# Shaping a nanobody against a DUF4178 domain-containing protein

A surface that mixes oily side chains with charged and polar groups poses a chemical problem: a binder must shield the former from water without leaving the latter short of partners. This site on a DUF4178 domain-containing protein from Bacteroidota is such a surface.

Target sequence: MIKENILVSHNQIIIRSIPFDLEKQTWTEKDIEDGVIWNKDYIVLDPLVDDSFGCWFFINKTDKVEISPDSIRAAVFPFEVLNYDDFSINTVAESIKLYRDLKVDEISEKEKGKYYPLNKIETINFEPGSYSLLYEVCLGKPEQDISEEEVYYRFTFVRDDNPIFKVLKEDEYGWNFETNLNLETKKLENVNSQ

Starting nanobody: QLQLVESGGGLVQAGGSLRLSCTASGFTYQMGWFRQGPGKEREFVASINYRGTSIYYADSVKGRFTISRDNAKNTLYLQMNSLKSEDTAVYYCAATNIGWFYLIERPEGYTYWGKGTRVTVSS

Every structure and outcome here is computed, and none comes from a binding measurement. Numbering runs sequentially along each chain and follows no antibody scheme. Each round alters the nanobody in or beside its binding loops (CDRs) and is compared with the working design, the best so far.

## Across the binding loops

What does Y29A/Y50R/S54M, spanning CDR1 and CDR2, do?

It ranks lower. In the starting binder, Tyr29 rests against target Trp27 and Ile32, and Tyr50 also meets that isoleucine. Losing both rings plausibly uncovers a hydrophobic patch, but the variant cannot be placed reliably, and no single change can be blamed.

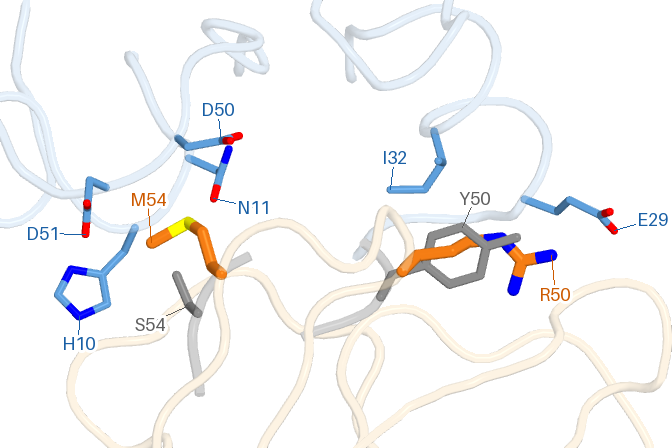
S54M and Y50R near target His10, Asn11 and Ile32, with old side chains gray, new ones orange and target residues blue. Each close-up shows one of several predicted models, with close polar atoms joined by dashes; the text counts only contacts that most of the models share.

How does S54D/I98P/F101G, in CDR2 and CDR3, fare?

Predicted affinity decreases sharply. Beforehand, binder Ile98 lies against target Leu22, binder Phe101 against target His10 and Val92, and binder Ser54 only grazes the surface. Proline may distort CDR3, though the combined changes and an uncertain pose leave the cause open.

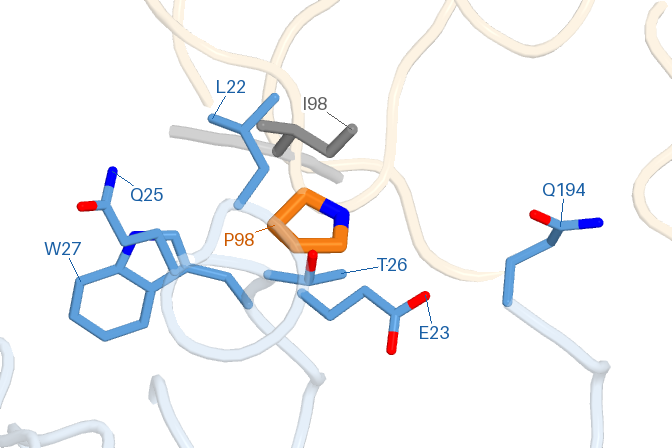
I98P laid onto the earlier pose, near target Leu22, Gln25 and Trp27.

What about F101G alone?

It ranks higher and becomes the working design. Ring packing gives way to a backbone hydrogen bond with target His10. Binder Arg51 gains a bond to the backbone of target Ile32, while binder Asn49 and Tyr56 lose theirs to target Asn11 and His10. Glycine may let the loop settle more comfortably, and suspicion for the previous result moves to the other two changes.

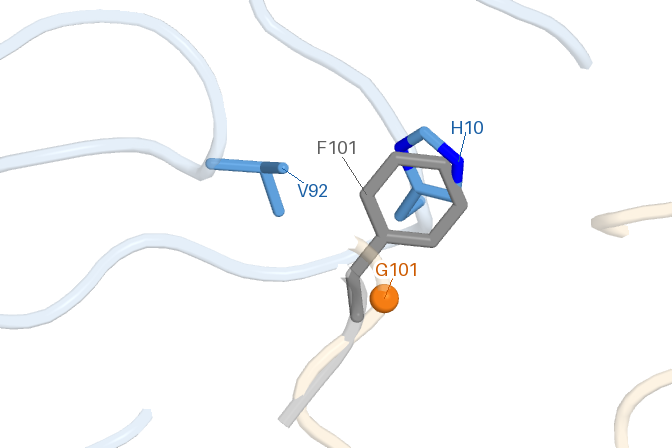
F101G near target His10 and Val92, with the old binder laid onto the new pose.

What follows from F27Y in CDR1?

The variant is predicted to bind more weakly. Either ring lies against target Thr28, Glu29 and Ile32, so the contacts do not explain the difference. The added hydroxyl may shed water without finding a partner.

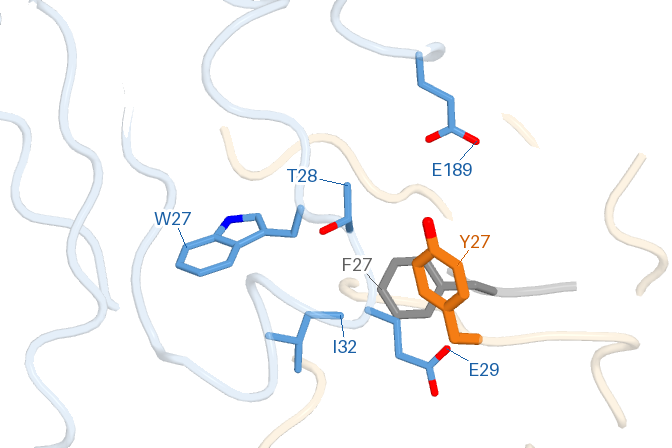
F27Y beside target Thr28, Glu29 and Ile32.

## CDR3 and the edge of CDR2

Where does Y102G rank?

It ranks higher and is carried forward. The tyrosine leaned on target Val92, which glycine hardly reaches. Reduced contact does not explain a gain, but perhaps the ring fits awkwardly in this version of the loop.

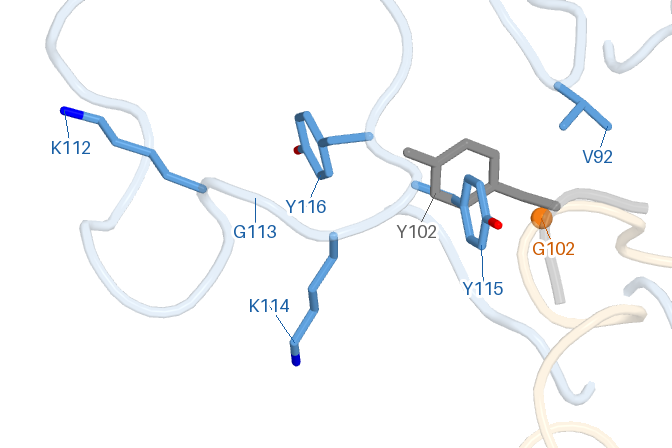
Y102G near target Val92 and Tyr115.

What happens with S54D/W100G/G102Y?

Predicted affinity increases, making this the working design. The pose shifts, and binder Tyr102 takes over the patch that Trp100 covered: target Phe20, Leu22, Gln25 and Val92. It also hydrogen-bonds to that glutamine. Binder Gly100 keeps the backbone bond to target Gln12. Binder Asp54 touches and hydrogen-bonds to target His10, which serine only brushed, while binder Ile104 leaves that histidine.

The two aromatic side chains may have competed for one patch, which would account for the previous round. Still, none of these three changes can be credited alone.

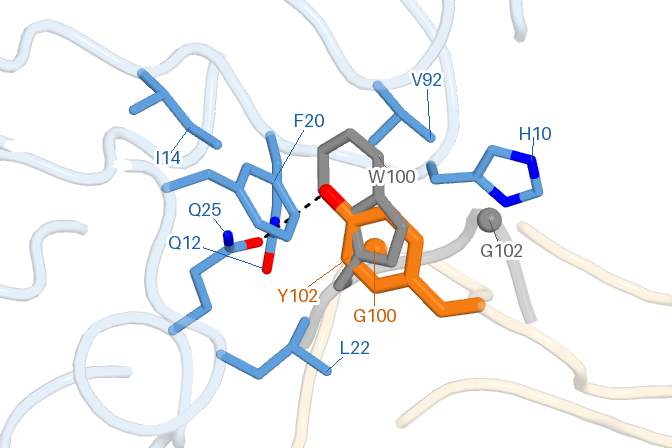
W100G and G102Y among target Gln12, Phe20, Leu22, Gln25 and Val92.

How does Y56A, at the edge of CDR2, compare?

It ranks far lower. Tyrosine lay against target His10, whereas alanine makes no lasting contact. Binder Tyr102 also loses its hold on target Gln25, suggesting that the ring at 56 steadies more than its own corner.

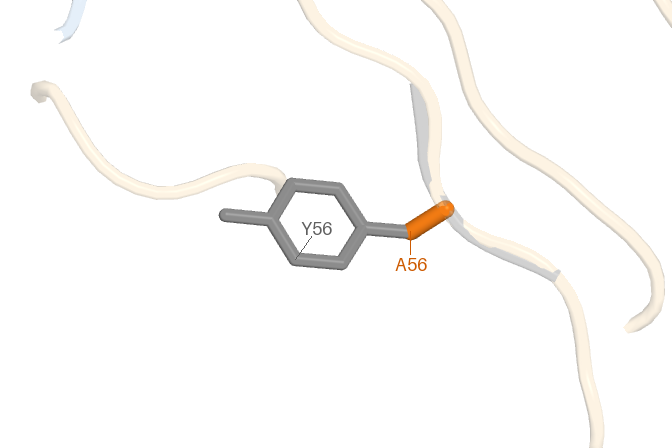
Y56A with the old binder laid onto the new pose and no target residue close enough to draw.

What is the effect of Y102N?

Binding is predicted to be much weaker. Asparagine merely skims target Val92 and abandons the rest of the tyrosine's patch. Binder Gly99 gains a backbone bond to target Gln25, but this apparently cannot replace a broad ring on a largely hydrophobic surface.

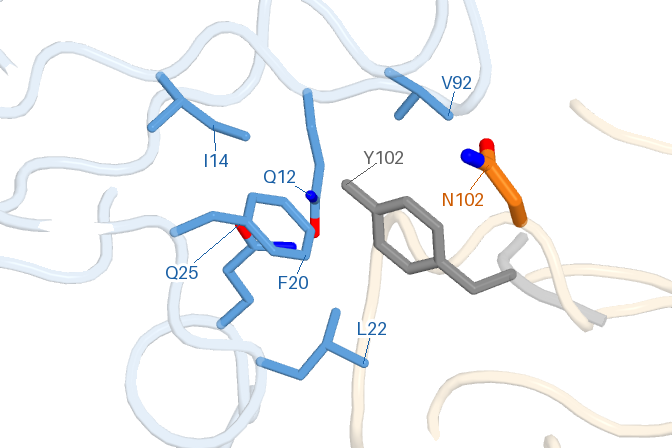
Y102N facing target Phe20, Leu22, Gln25 and Val92.

And G101Y, one position earlier?

Predicted affinity decreases steeply. Glycine was lightly touching target His10, and the new ring settles on target Leu22. Binder Tyr102 loses that leucine and target Phe20, while the backbone bond to target Gln12 passes from binder Gly100 to Gly99. As with phenylalanine, bulk here seems to disturb the loop.

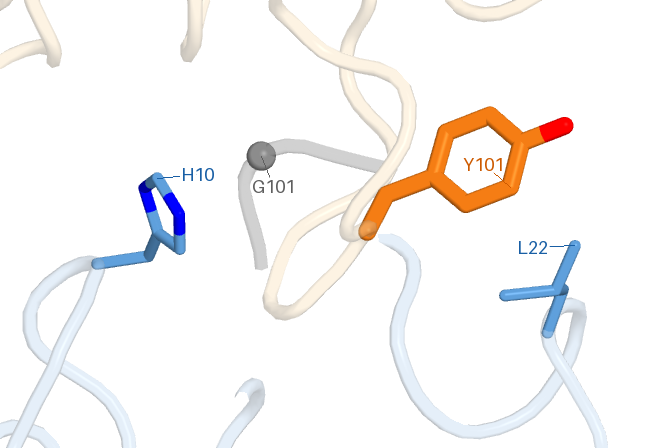
G101Y near target His10 and Leu22.

What does G100T bring?

The design ranks lower. Threonine forfeits glycine's backbone bond to target Gln12 and scarcely meets target Leu22. In the shifted pose, binder Tyr102 moves from target Phe20 and Leu22 to His10, and binder Asp54 loses its hydrogen bond there. A branched side chain may resist the backbone shape that glycine allows.

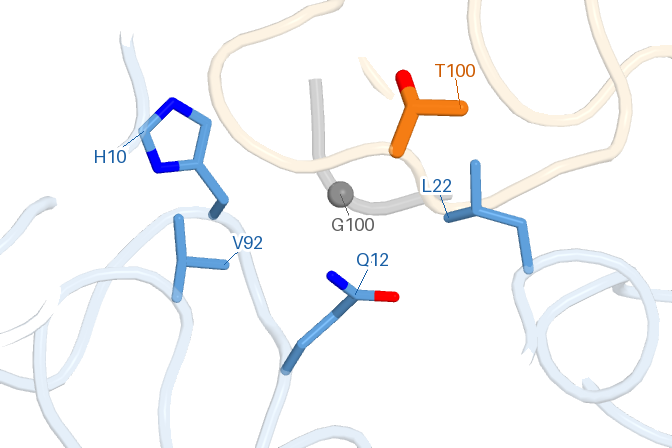
G100T near target Gln12 and Leu22.

How does N97E, early in CDR3, turn out?

It ranks far lower. The backbone pairing with target Trp27 persists, and binder Tyr56 even gains a hydrogen bond to target His10, so the contacts offer no explanation. One possibility is that a longer, negatively charged side chain is poorly accommodated near this acidic surface.

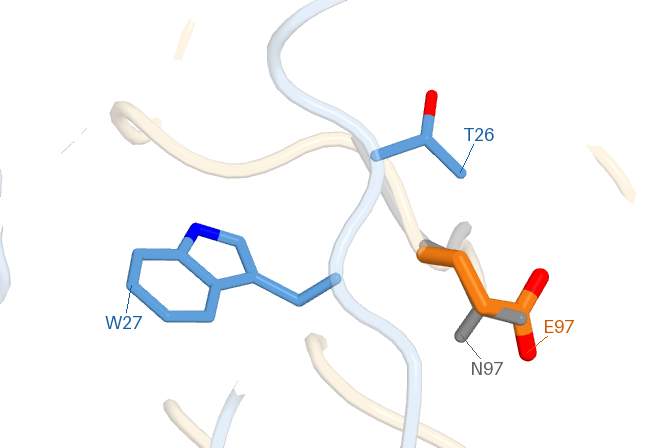
N97E beside target Thr26 and Trp27.

## CDR1 and the middle of CDR3

What comes of Y29F in CDR1?

Predicted affinity decreases. Phenylalanine retains the packing against target Trp27 and Ile32. The tyrosine hydroxyl therefore seems useful, although no identified contact shows why.

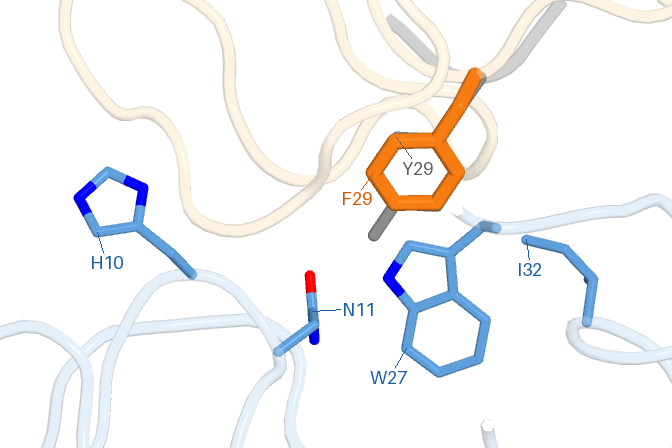
Y29F beside target Trp27 and Ile32.

Where does G100S fall relative to the working design?

It ranks lower. Like threonine, serine loses the bond to target Gln12 and only brushes target Leu22, while the pose shifts and binder Tyr102 leaves target Phe20 and Leu22. Serine is unbranched, so the likelier shared problem is the loss of glycine's compactness or backbone freedom.

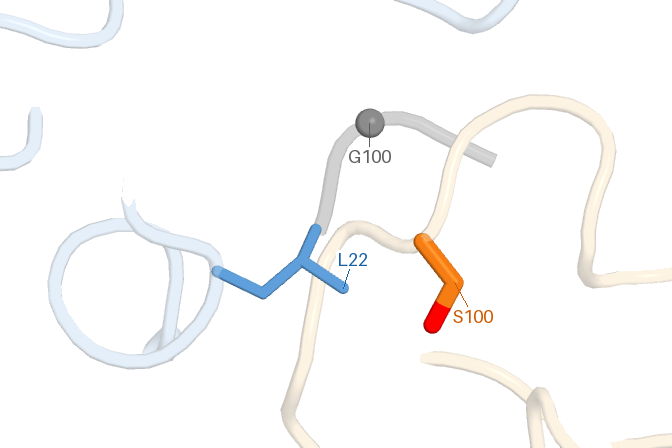
G100S near target Leu22, with the old binder laid onto the new pose.

What does Y102Q do?

The variant is predicted to bind more weakly. Glutamine lies against target Val92 and hydrogen-bonds to its backbone, but gives up target Phe20, Leu22 and Gln25. Binder Asn49 also loses its bond to target Asn11. Greater reach may explain why glutamine costs less than asparagine.

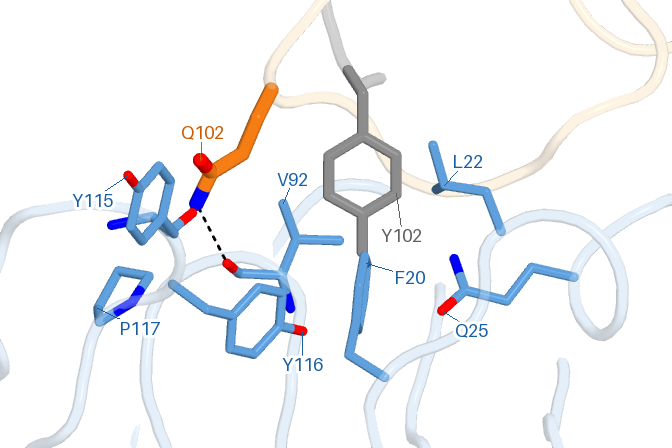
Y102Q near target Phe20, Leu22, Gln25 and Val92.

## The target helix opposite CDR1

How does F27Y behave in the present working design?

This time it ranks far lower. Binder Phe27 now reaches target Trp27 as well as Thr28 and the helix residues Glu29 and Ile32. Tyrosine loses the tryptophan contact, which may explain the larger penalty.

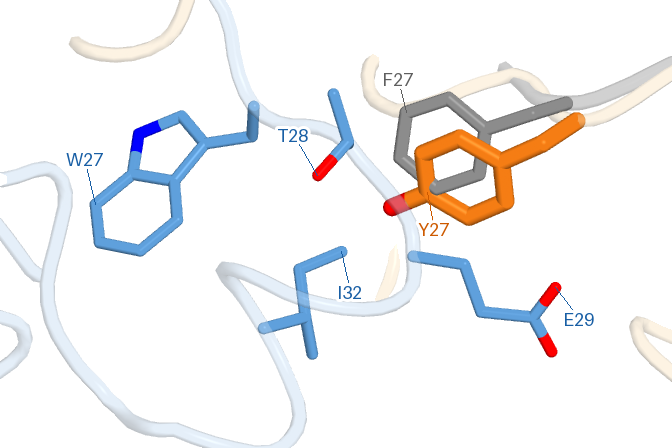
F27Y against target Trp27, Thr28, Glu29 and Ile32.

What about F27V?

Predicted affinity decreases. Of the ring's partners, valine keeps only target Glu29, and binder Asp54 loses its bond to target His10. Hydrophobic character without reach appears insufficient.

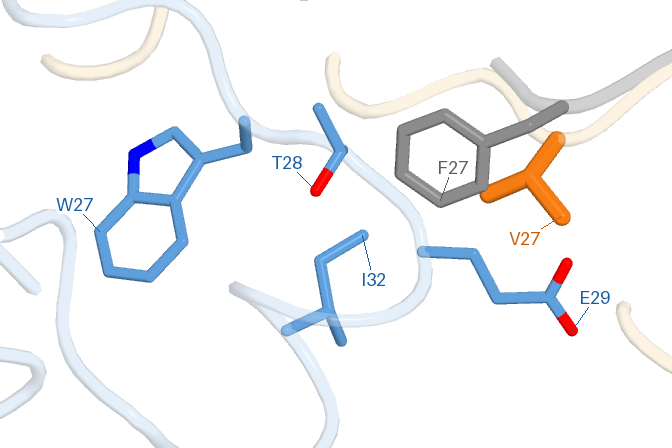
F27V near target Trp27, Thr28, Glu29 and Ile32.

What results from F27T/Y29W/Y56H?

The combination ranks far lower. Binder Trp29 preserves the packing on target Trp27 and Ile32. However, binder Thr27 only grazes the helix, and binder His56 hardly meets target His10. The lost packing echoes earlier rounds, though tryptophan's own effect cannot be separated.

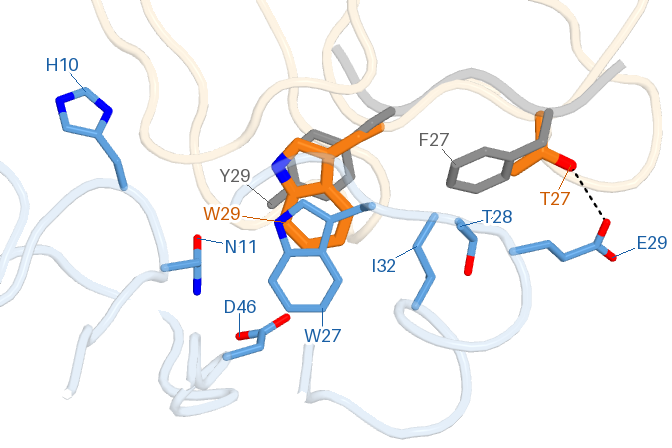
Y29W and F27T near target Trp27, Glu29 and Ile32.

## The whole interface

The best design overall comes from the S54D/W100G/G102Y round. It differs from the start by S54D/W100G/F101G, ranks far higher, and has a confidently predicted interface.

Final sequence: QLQLVESGGGLVQAGGSLRLSCTASGFTYQMGWFRQGPGKEREFVASINYRGTDIYYADSVKGRFTISRDNAKNTLYLQMNSLKSEDTAVYYCAATNIGGGYLIERPEGYTYWGKGTRVTVSS

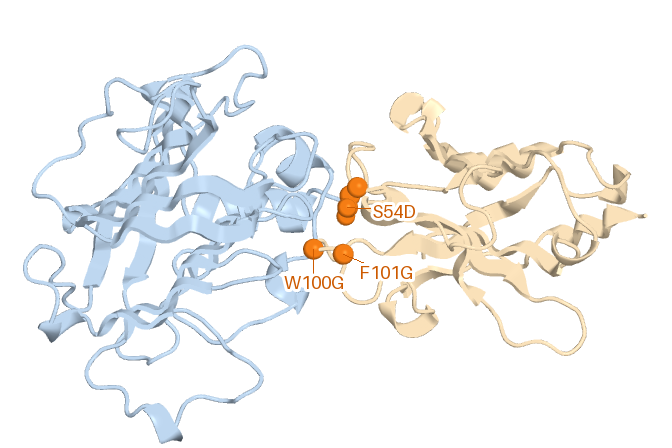
The final complex, with the target pale blue, the binder pale orange and side chains that differ from the start as orange spheres.

The predictions favor a binder with aromatic rings in three areas. Phe27, Tyr29 and Tyr50 gather around target Ile32, Tyr56 rests on target His10, and Tyr102 covers target Phe20, Leu22, Gln25 and Val92. Glycines at binder positions 100 and 101 appear to let that last ring seat, while the backbones of binder Asn97, Gly99 and Gly100 bond to target Trp27, Gln25 and Gln12, respectively.

Polar side chains in CDR2 complete the modelled interface, although none is tested alone. Binder Asn49 and Thr53 bond to target Asn11, binder Asp54 bonds to target His10, and binder Arg51 forms salt bridges with target Asp46 and Asp50.

In the binder, the predictions argue against adding a hydroxyl at 27 or removing it at 29, replacing the rings at 27, 56 or a well-seated 102 with smaller groups, and placing glutamate at 97, serine or threonine at 100, or an aromatic ring at 101.